# Reshaping a minibinder against a DUF1284 protein

The target is a DUF1284 domain-containing protein from Oscillospiraceae. Its binding site combines loops and neighboring helices, mixing aromatic, polar and charged side chains.

Target sequence: MRALRGHHMFCTRLFSGSGYNQAFADNMGRLVENMQKGEKFQLVQGNDDICRYCPNREPEGCALGTEDVQRRDAAAMEVTGTAPGQVLDWAELRERLEKLSEEDFRYVCGDCRWQREGLCSYPLLKERTRP

Starting 85-residue minibinder: SLYDASMDAFDEMLAEKYGDKEKEKEFARRNFKANLDEASSDEEIKEKLRKMLNGEPGFGPPGVNEVLKEEENRERLRKVLDRFQ

A model of the two together, with the target as the first chain:
């Protein structure tokens, strides 16, 4: 069972093949593919199975802003009504994300460099959460 | 070396685009470096640089794709490739 931190619920759904480097992108692609096939994931705090292959990973944080990513994790769990330790699958994740407003999306992802560069967007989230 | 020339060129682009915005420079630089560090040879570095230059807008390493949206910056990186053909 894979571990995901809160904001990675959004990133996995929005993933389009881009990554910090090839190792990151390959790992993300495998995780998403396995979840699409029905593998469950567990919500965790801190570095997760996506962070494990990220070149920006630090032992107890993230070189790109530990507090920023922690805020996004908390916001993501808040708007989806989820918590650390909870186990979900891809179908349940879709249902929870489908209900989000654009304000919810901005609350979670509005300060993220990926969103600011146009790699992630609320229209893409709506596309990726259609039944 | 090709590695050093590529990093120097990219650092110049970052300085010009971002000035004193250290977080923006660090984000893009780390991602550019992380890609070059995956290569085991100059030929692999060339392949990664070519992918960055030929990638579609909105794809590729975040931060790096923003810097390379500008044609002047893309041309500077092409010149590095040309020096090491």
């Amino acid at each position: 069972m894979r571990a995901l931190r809160g904001h990675h619920m959004f990133c996995t759904r929005l993933f389009s093949g881009s990554g910090y480097n090839q190792a990151f992108a390959d790992n993300m692609g495998r995780l998403v593919e396995n979840m699409q096939k029905g593998e469950k994931f567990q919500l965790v705090q801190g570095n997760d199975d996506i962070c494990r292959y990220c070149p920006n990973r630090e032992p107890e944080g993230c070189a790109l802003g530990t507090e920023d990513v922690q805020r996004r994790d908390a916001a993501a769990m808040e708007v989806t009504g989820t918590a650390p330790g909870q186990v979900l699958d891809w179908a349940e994740l879709r249902e929870r994300l489908e209900k989000l407003s654009e304000e919810d999306f901005r609350y979670v992802c509005g300060d993220c460099r990926w969103q600011r560069e146009g790699l992630c967007s609320y229209p893409l989230l709506k596309e990726r959460t259609r039944p | 070396s090709l590695y050093d020339a590529s990093m120097d060129a990219f650092d110049e682009m970052l300085a010009e685009k971002y000035g004193d915005k250290e977080k923006e420079k660090e984000f893009a630089r780390r991602n550019f470096k992380a890609n070059l560090d995956e290569a085991s040879s100059d030929e692999e570095i060339k392949e990664k640089l070519r992918k960055m230059l030929n990638g579609e807008p909105g794809f590729g390493p975040p931060g790096v794709n923003e810097v390379l949206k500008e044609e002047e910056n893309r041309e500077r990186l092409r010149k590095v490739l040309d020096r090491f053909q």

All structures and effects on binding described here are computed rather than measured. Each mutant is built on and compared with the current lead, the best design so far. Residues belong to the binder unless marked as the target's.

## Helix 2 and the surface around target Tyr20

Introduced into the binder, Arg30Leu, Asn31Ser, Pro62Met and Glu66Tyr give a predicted affinity that is severely compromised. In the current lead, Arg30 and Asn31 hydrogen-bond to target Asn56, Pro62 rests on target Tyr20 and Trp114, and Glu66 lies against target Glu117. The mutant cannot be placed reliably, perhaps partly because leucine cannot replace arginine's hydrogen bond.

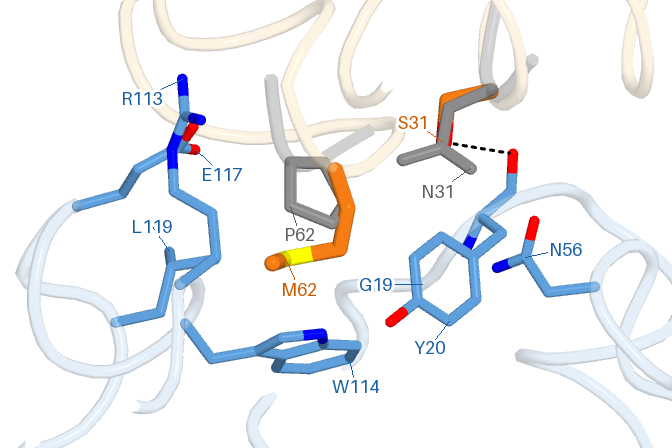
Pro62Met and Asn31Ser near target Tyr20, Asn56 and Trp114, with old side chains gray, new ones orange and target residues blue. Each close-up shows one of several predicted models, with close polar atoms joined by dashes; the text counts only contacts that most of the models share.

When Glu24Trp, Asn31Leu and Gly60Thr are applied, binding should persist roughly unchanged, by prediction. Trp24 lies against target Arg113 and Arg116, Leu31 keeps target Tyr20 but loses the hydrogen bond to target Asn56, and Thr60 makes no lasting contact. Gains may offset losses, and the current lead stays.

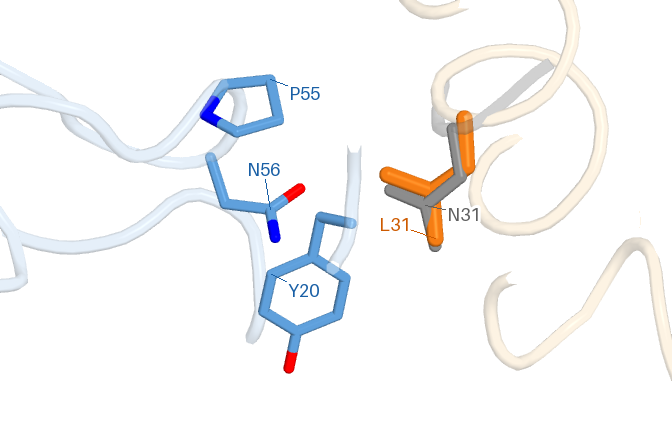
Asn31Leu beside target Tyr20, Pro55 and Asn56.

Predicted binding after Asn31Asp, Glu38Lys and Asn65Gly is sharply reduced, and no trustworthy complex emerges. Glu38 normally hydrogen-bonds to target Asn21 and the backbone of target Gln22 and Ala23. A carboxylate suits the exposed backbone amides at the start of a helix, so reversing its charge is a plausible cause.

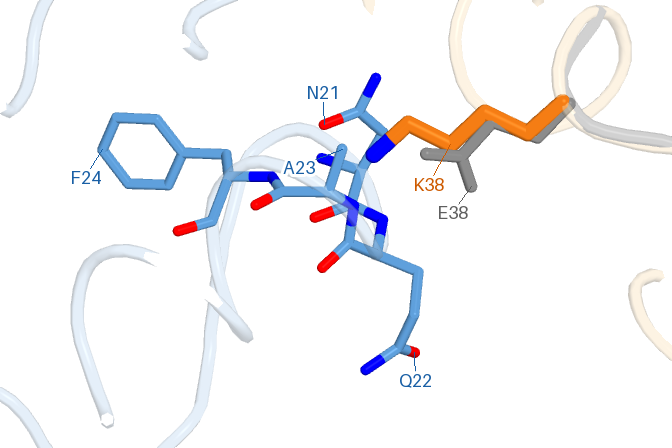
Glu38Lys near target Asn21, Gln22 and Ala23, with the mutant overlaid on the earlier design's pose.

## The supporting helices and the interface rim

Met13Leu, Leu53Ile, Glu71Pro and Asp82Glu together appear inconsequential for modelled binding and are not kept. These positions, in helices 1, 3 and 5, have no sustained contact with the target before or after.

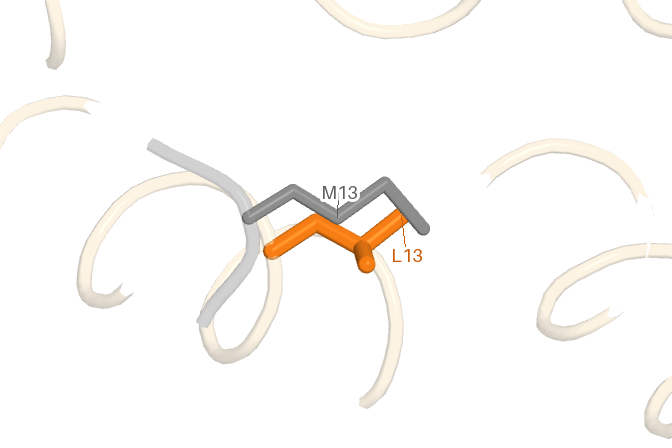
Met13Leu, with no target residue close enough to draw.

With Lys23Asp, Arg30Gln, Phe59Leu and Asn65Tyr, the predicted association seems to deteriorate greatly, leaving no dependable binding geometry. Lys23, Phe59 and Asn65 only graze the target in the current lead. Suspicion therefore falls on Arg30, whose hydrogen bond to target Asn56 may be beyond glutamine's reach, although the substitution is not tested alone.

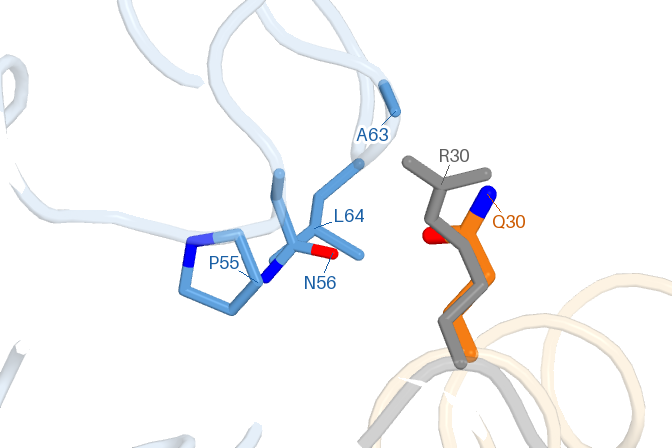
Arg30Gln near target Pro55, Asn56, Ala63 and Leu64.

Introduced together, Leu2Met, Met13Leu and Gly60Lys give an improved predicted affinity, and this mutant becomes the current lead. The helix 1 positions stay off the interface. Where Gly60 only brushed the target, Lys60 hydrogen-bonds through its backbone to target Ser18 and leans on target Leu119. Nearby, Pro61 gains contact with target Tyr20, and Asn65 with target Glu117 and Leu119. Replacing a flexible glycine may steady the loop, while lysine's hydrocarbon stem suits a leucine neighbor.

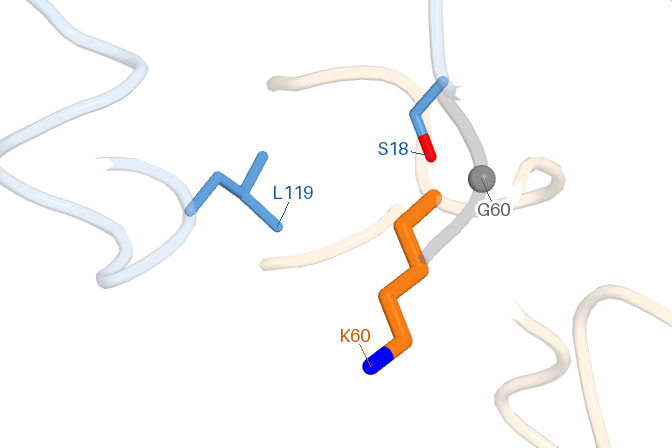
Gly60Lys beside target Ser18 and Leu119.

## Around target Asn21 and Gln22

When Ala34Ser, Asn35Ile, Pro61Phe and Glu70Asp are applied, binding is expected to weaken greatly. Ser34 adds a hydrogen bond to target Asn21, but Glu38 loses its own to that residue. Ile35 cannot keep asparagine's bond to the backbone of target Tyr20, and Phe61 leaves that tyrosine for target Asn21 and Gln22. Position 70 remains out of contact. A looser hold on target Tyr20 may explain the decline.

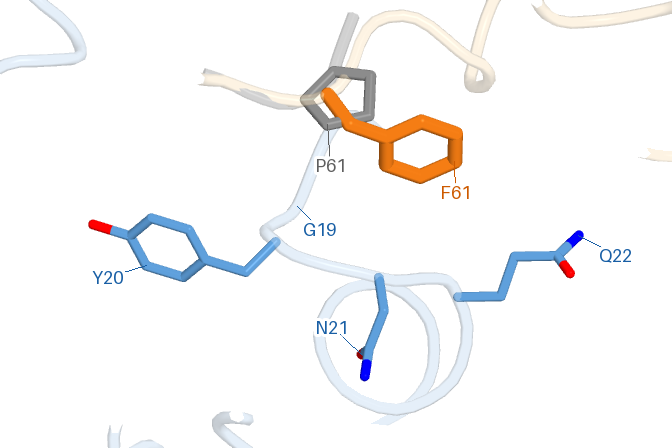
Pro61Phe near target Tyr20, Asn21 and Gln22.

Computed binding after Arg30Val, Glu38Gln, Pro61Lys and Glu66Ile is much reduced. The replaced residues touch target Asn56, Asn21, Tyr20 and Glu117, respectively, so much of the interface is disturbed at once. Without a credible model of the complex, blame cannot be apportioned.

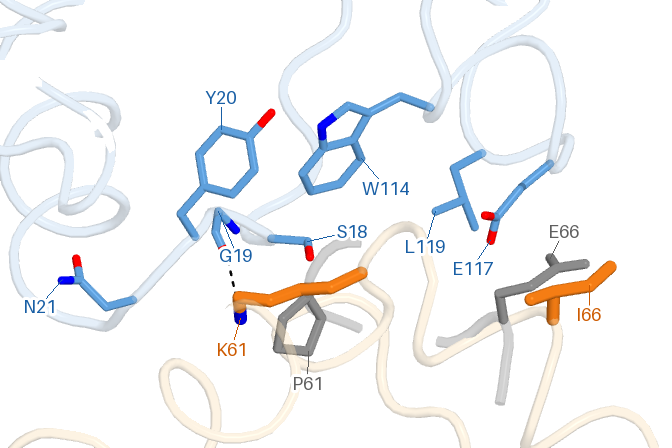
Pro61Lys and Glu66Ile near target Tyr20, Trp114 and Glu117.

Glu38Met with Lys48Tyr appears highly detrimental to predicted binding. Met38 still lies against target Asn21, Gln22 and Ala23 but makes none of glutamate's hydrogen bonds, while Tyr48 gives up only a glancing contact with target Gln22. This suggests that the site needs a polar partner, and filling the space is insufficient.

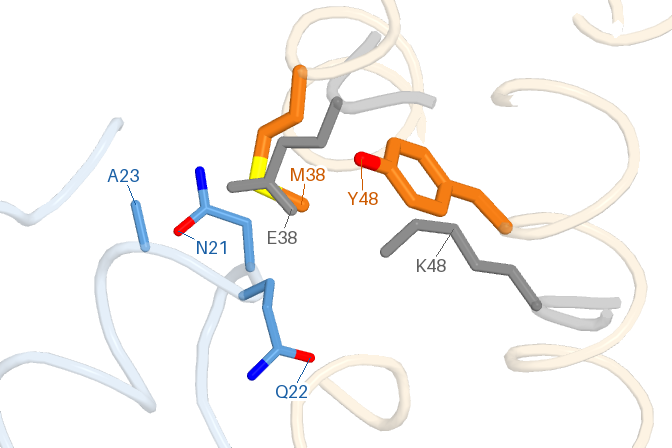
Glu38Met and Lys48Tyr near target Asn21, Gln22 and Ala23.

## Helices 2 and 3 and their surroundings

With Leu53Ile and Leu81Ile, the modelled association seems to improve greatly, and both pass into the current lead. Neither position engages the target before or after. Elsewhere, Arg30 settles against target Asn56, Lys51 hydrogen-bonds to target Gln22, and Phe59 meets target Asn21. Isoleucine branches closer to the backbone than leucine and may adjust how the fold presents these residues. Leu53Ile earlier appeared in a neutral mutant, so Leu81Ile or the new context may matter.

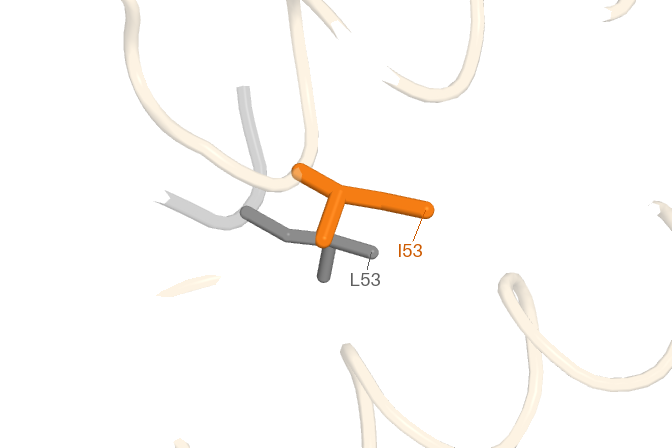
Leu53Ile, with no target residue within drawing range.

Introduced into this lead, Glu38Asn and Lys60Thr give a badly compromised predicted affinity. Thr60 hydrogen-bonds to target Ser18 but no longer covers target Leu119. Asn38, shorter than glutamate and uncharged, loses steady contact altogether, and Phe27 slips off target Tyr20. Side-chain reach may count at both substituted positions.

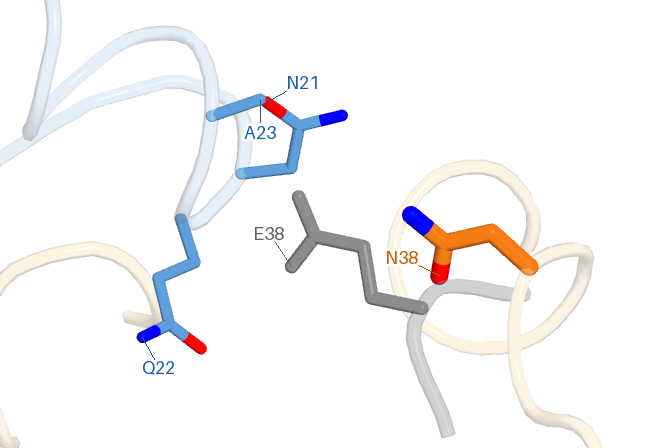
Glu38Asn near target Asn21, Gln22 and Ala23.

When Asn35Phe, Glu38Thr, Lys48Trp and Lys51Asn are applied, binding is predicted to weaken markedly. Phe35 spreads over target Gly19, Tyr20 and Asn21, and Thr38 touches that asparagine, but both positions lose their hydrogen bonds. Asn51 releases target Gln22, which Trp48 merely skims. Added bulk seems a poor exchange for well-placed polar groups.

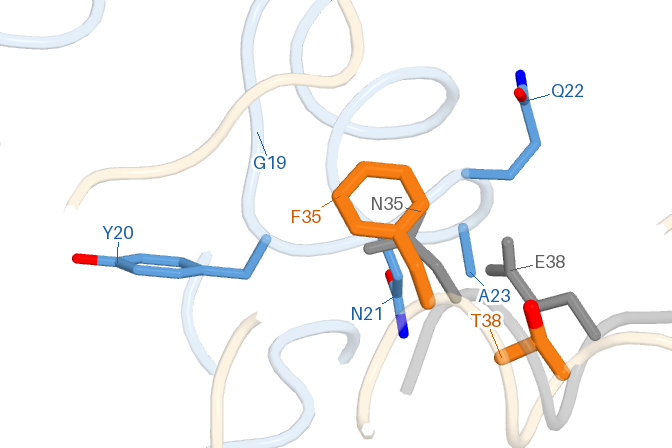
Asn35Phe and Glu38Thr along target Gly19 through Ala23.

## Helix 2, the loop and helix 4

Predicted binding after Ala34Ser, Gly55Pro, Glu66Ala and Asp82Lys is improved, making this mutant the current lead. Ser34 stays against target Pro55 and hydrogen-bonds to target Asn21, again as Glu38 loses that bond. Ala66 keeps the backbone hydrogen bond to target Glu117 while removing a negative charge beside it, which probably eases repulsion. Binder positions 55 and 82 have no regular target contact. Phe59 gains target Gly19 and Ala25, and Lys51 loses its bond to target Gel22. No substitution earns sole credit, and Ala34Ser also occurred in a much poorer mutant.

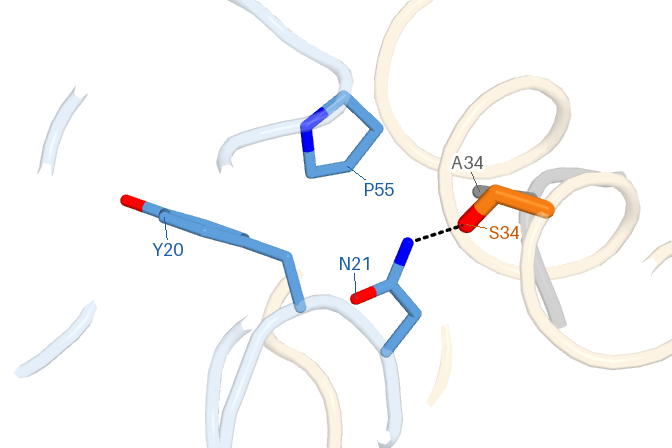
Ala34Ser beside target Tyr20, Asn21 and Pro55.

Asn31Glu, Lys48Arg, Asn65Leu and Ala66Thr appear strongly detrimental to computed binding. Contacts at positions 31 and 48 change little, but Leu65 loses asparagine's hold on target Glu117 and Leu119. Although Thr66 hydrogen-bonds to target Glu117, Gly63 and Lys69 stop doing so. Disruption of this polar network is a likely contributor.

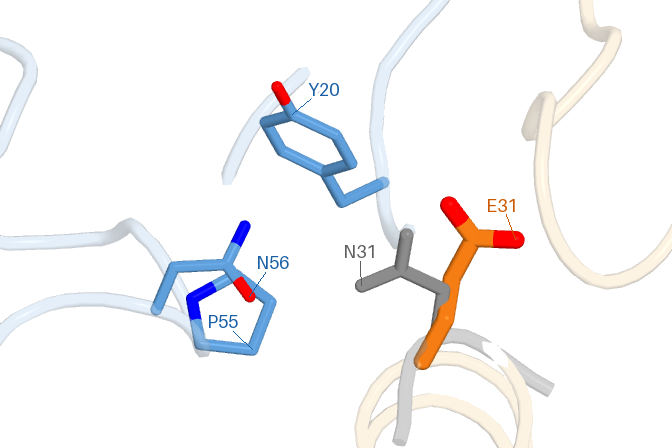
Asn31Glu near target Tyr20, Pro55 and Asn56.

With Ser6Thr and Pro61Leu, the predicted association seems to deteriorate steeply. Position 6 is off the interface, and Leu61 still touches target Tyr20, yet Phe59 lifts away from target Gly19, Asn21 and Gln22. Proline restricts the backbone, so it may hold the loop in the shape its neighbors need.

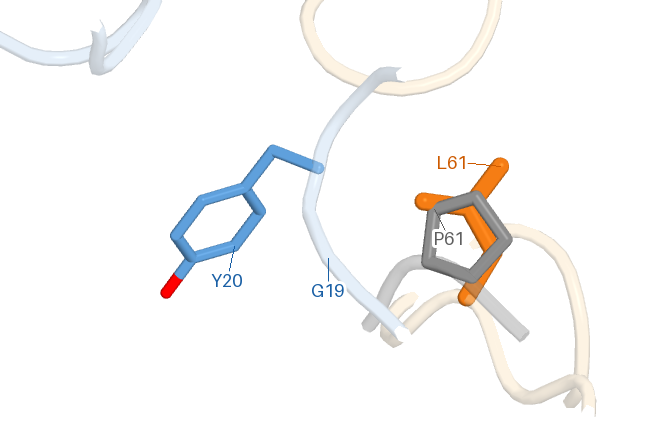
Pro61Leu beside target Gly19 and Tyr20.

Introduced into the binder, Glu56Thr, Lys60Arg and Ala66Glu give a compromised predicted affinity. Position 56 stays clear of the target. Arg60 keeps lysine's charge but only brushes target Ser18 and Leu119, Glu66 restores the like charge beside target Glu117, and Asn31 loses contact with target Tyr20. Poorer fit and repulsion may both contribute.

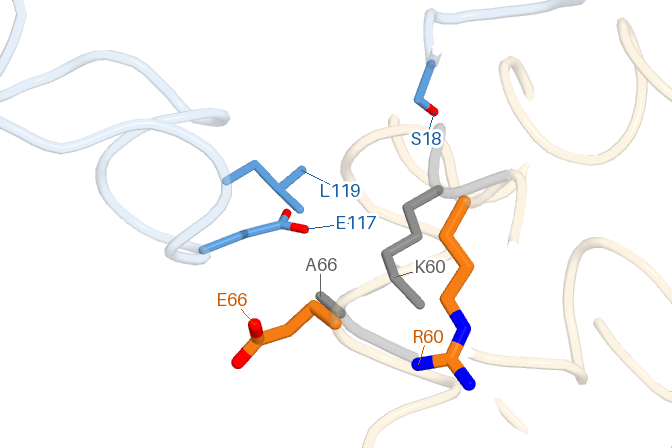
Lys60Arg and Ala66Glu near target Ser18, Glu117 and Leu119.

## The whole interface

The best design carries Leu2Met, Met13Leu, Ala34Ser, Leu53Ile, Gly55Pro, Gly60Lys, Glu66Ala, Leu81Ile and Asp82Lys. It is predicted to bind far better than the starting design, with a confidently modelled interface.

Final sequence: SMYDASMDAFDELLAEKYGDKEKEKEFARRNFKSNLDEASSDEEIKEKLRKMINPEPGFKPPGVNAVLKEEENRERLRKVIKRFQ

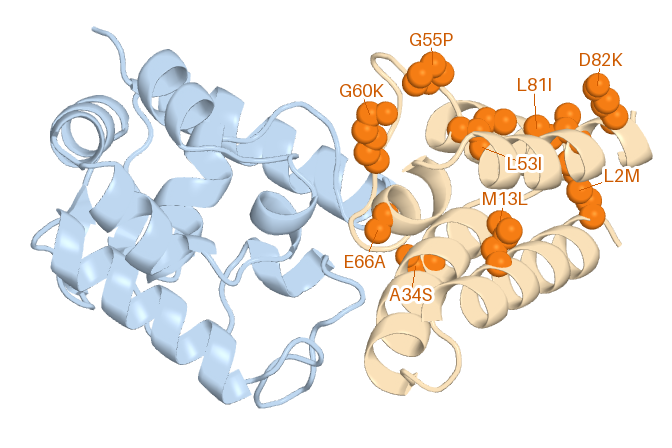
The final complex, with the target pale blue, the binder pale orange and side chains that differ from the start as orange spheres.

On helix 2, the predictions favor aromatic Phe27 against target Tyr20, Leu64 and Arg113, followed by hydrogen-bonding side chains: Arg30 for target Asn56, Asn35 for the backbone of target Tyr20, and Glu38 for the backbone of target Gln22 and Ala23. A small residue fits at position 34. Every mutant replacing Arg30, Asn35 or Glu38 fares far worse, though always alongside other substitutions.

In the loop, they favor aromatic Phe59, Lys60 reaching target Ser18 and Leu119, and rigid Pro61 and Pro62 against target Tyr20. Facing target Glu117, they favor polar Asn65 and a small, uncharged residue at position 66. Conservative changes in the supporting helices are also worth exploring. The predictions argue against trading hydrogen bonds at positions 35 and 38 for hydrophobic bulk, replacing the interface prolines, or placing negative charge beside target Glu117.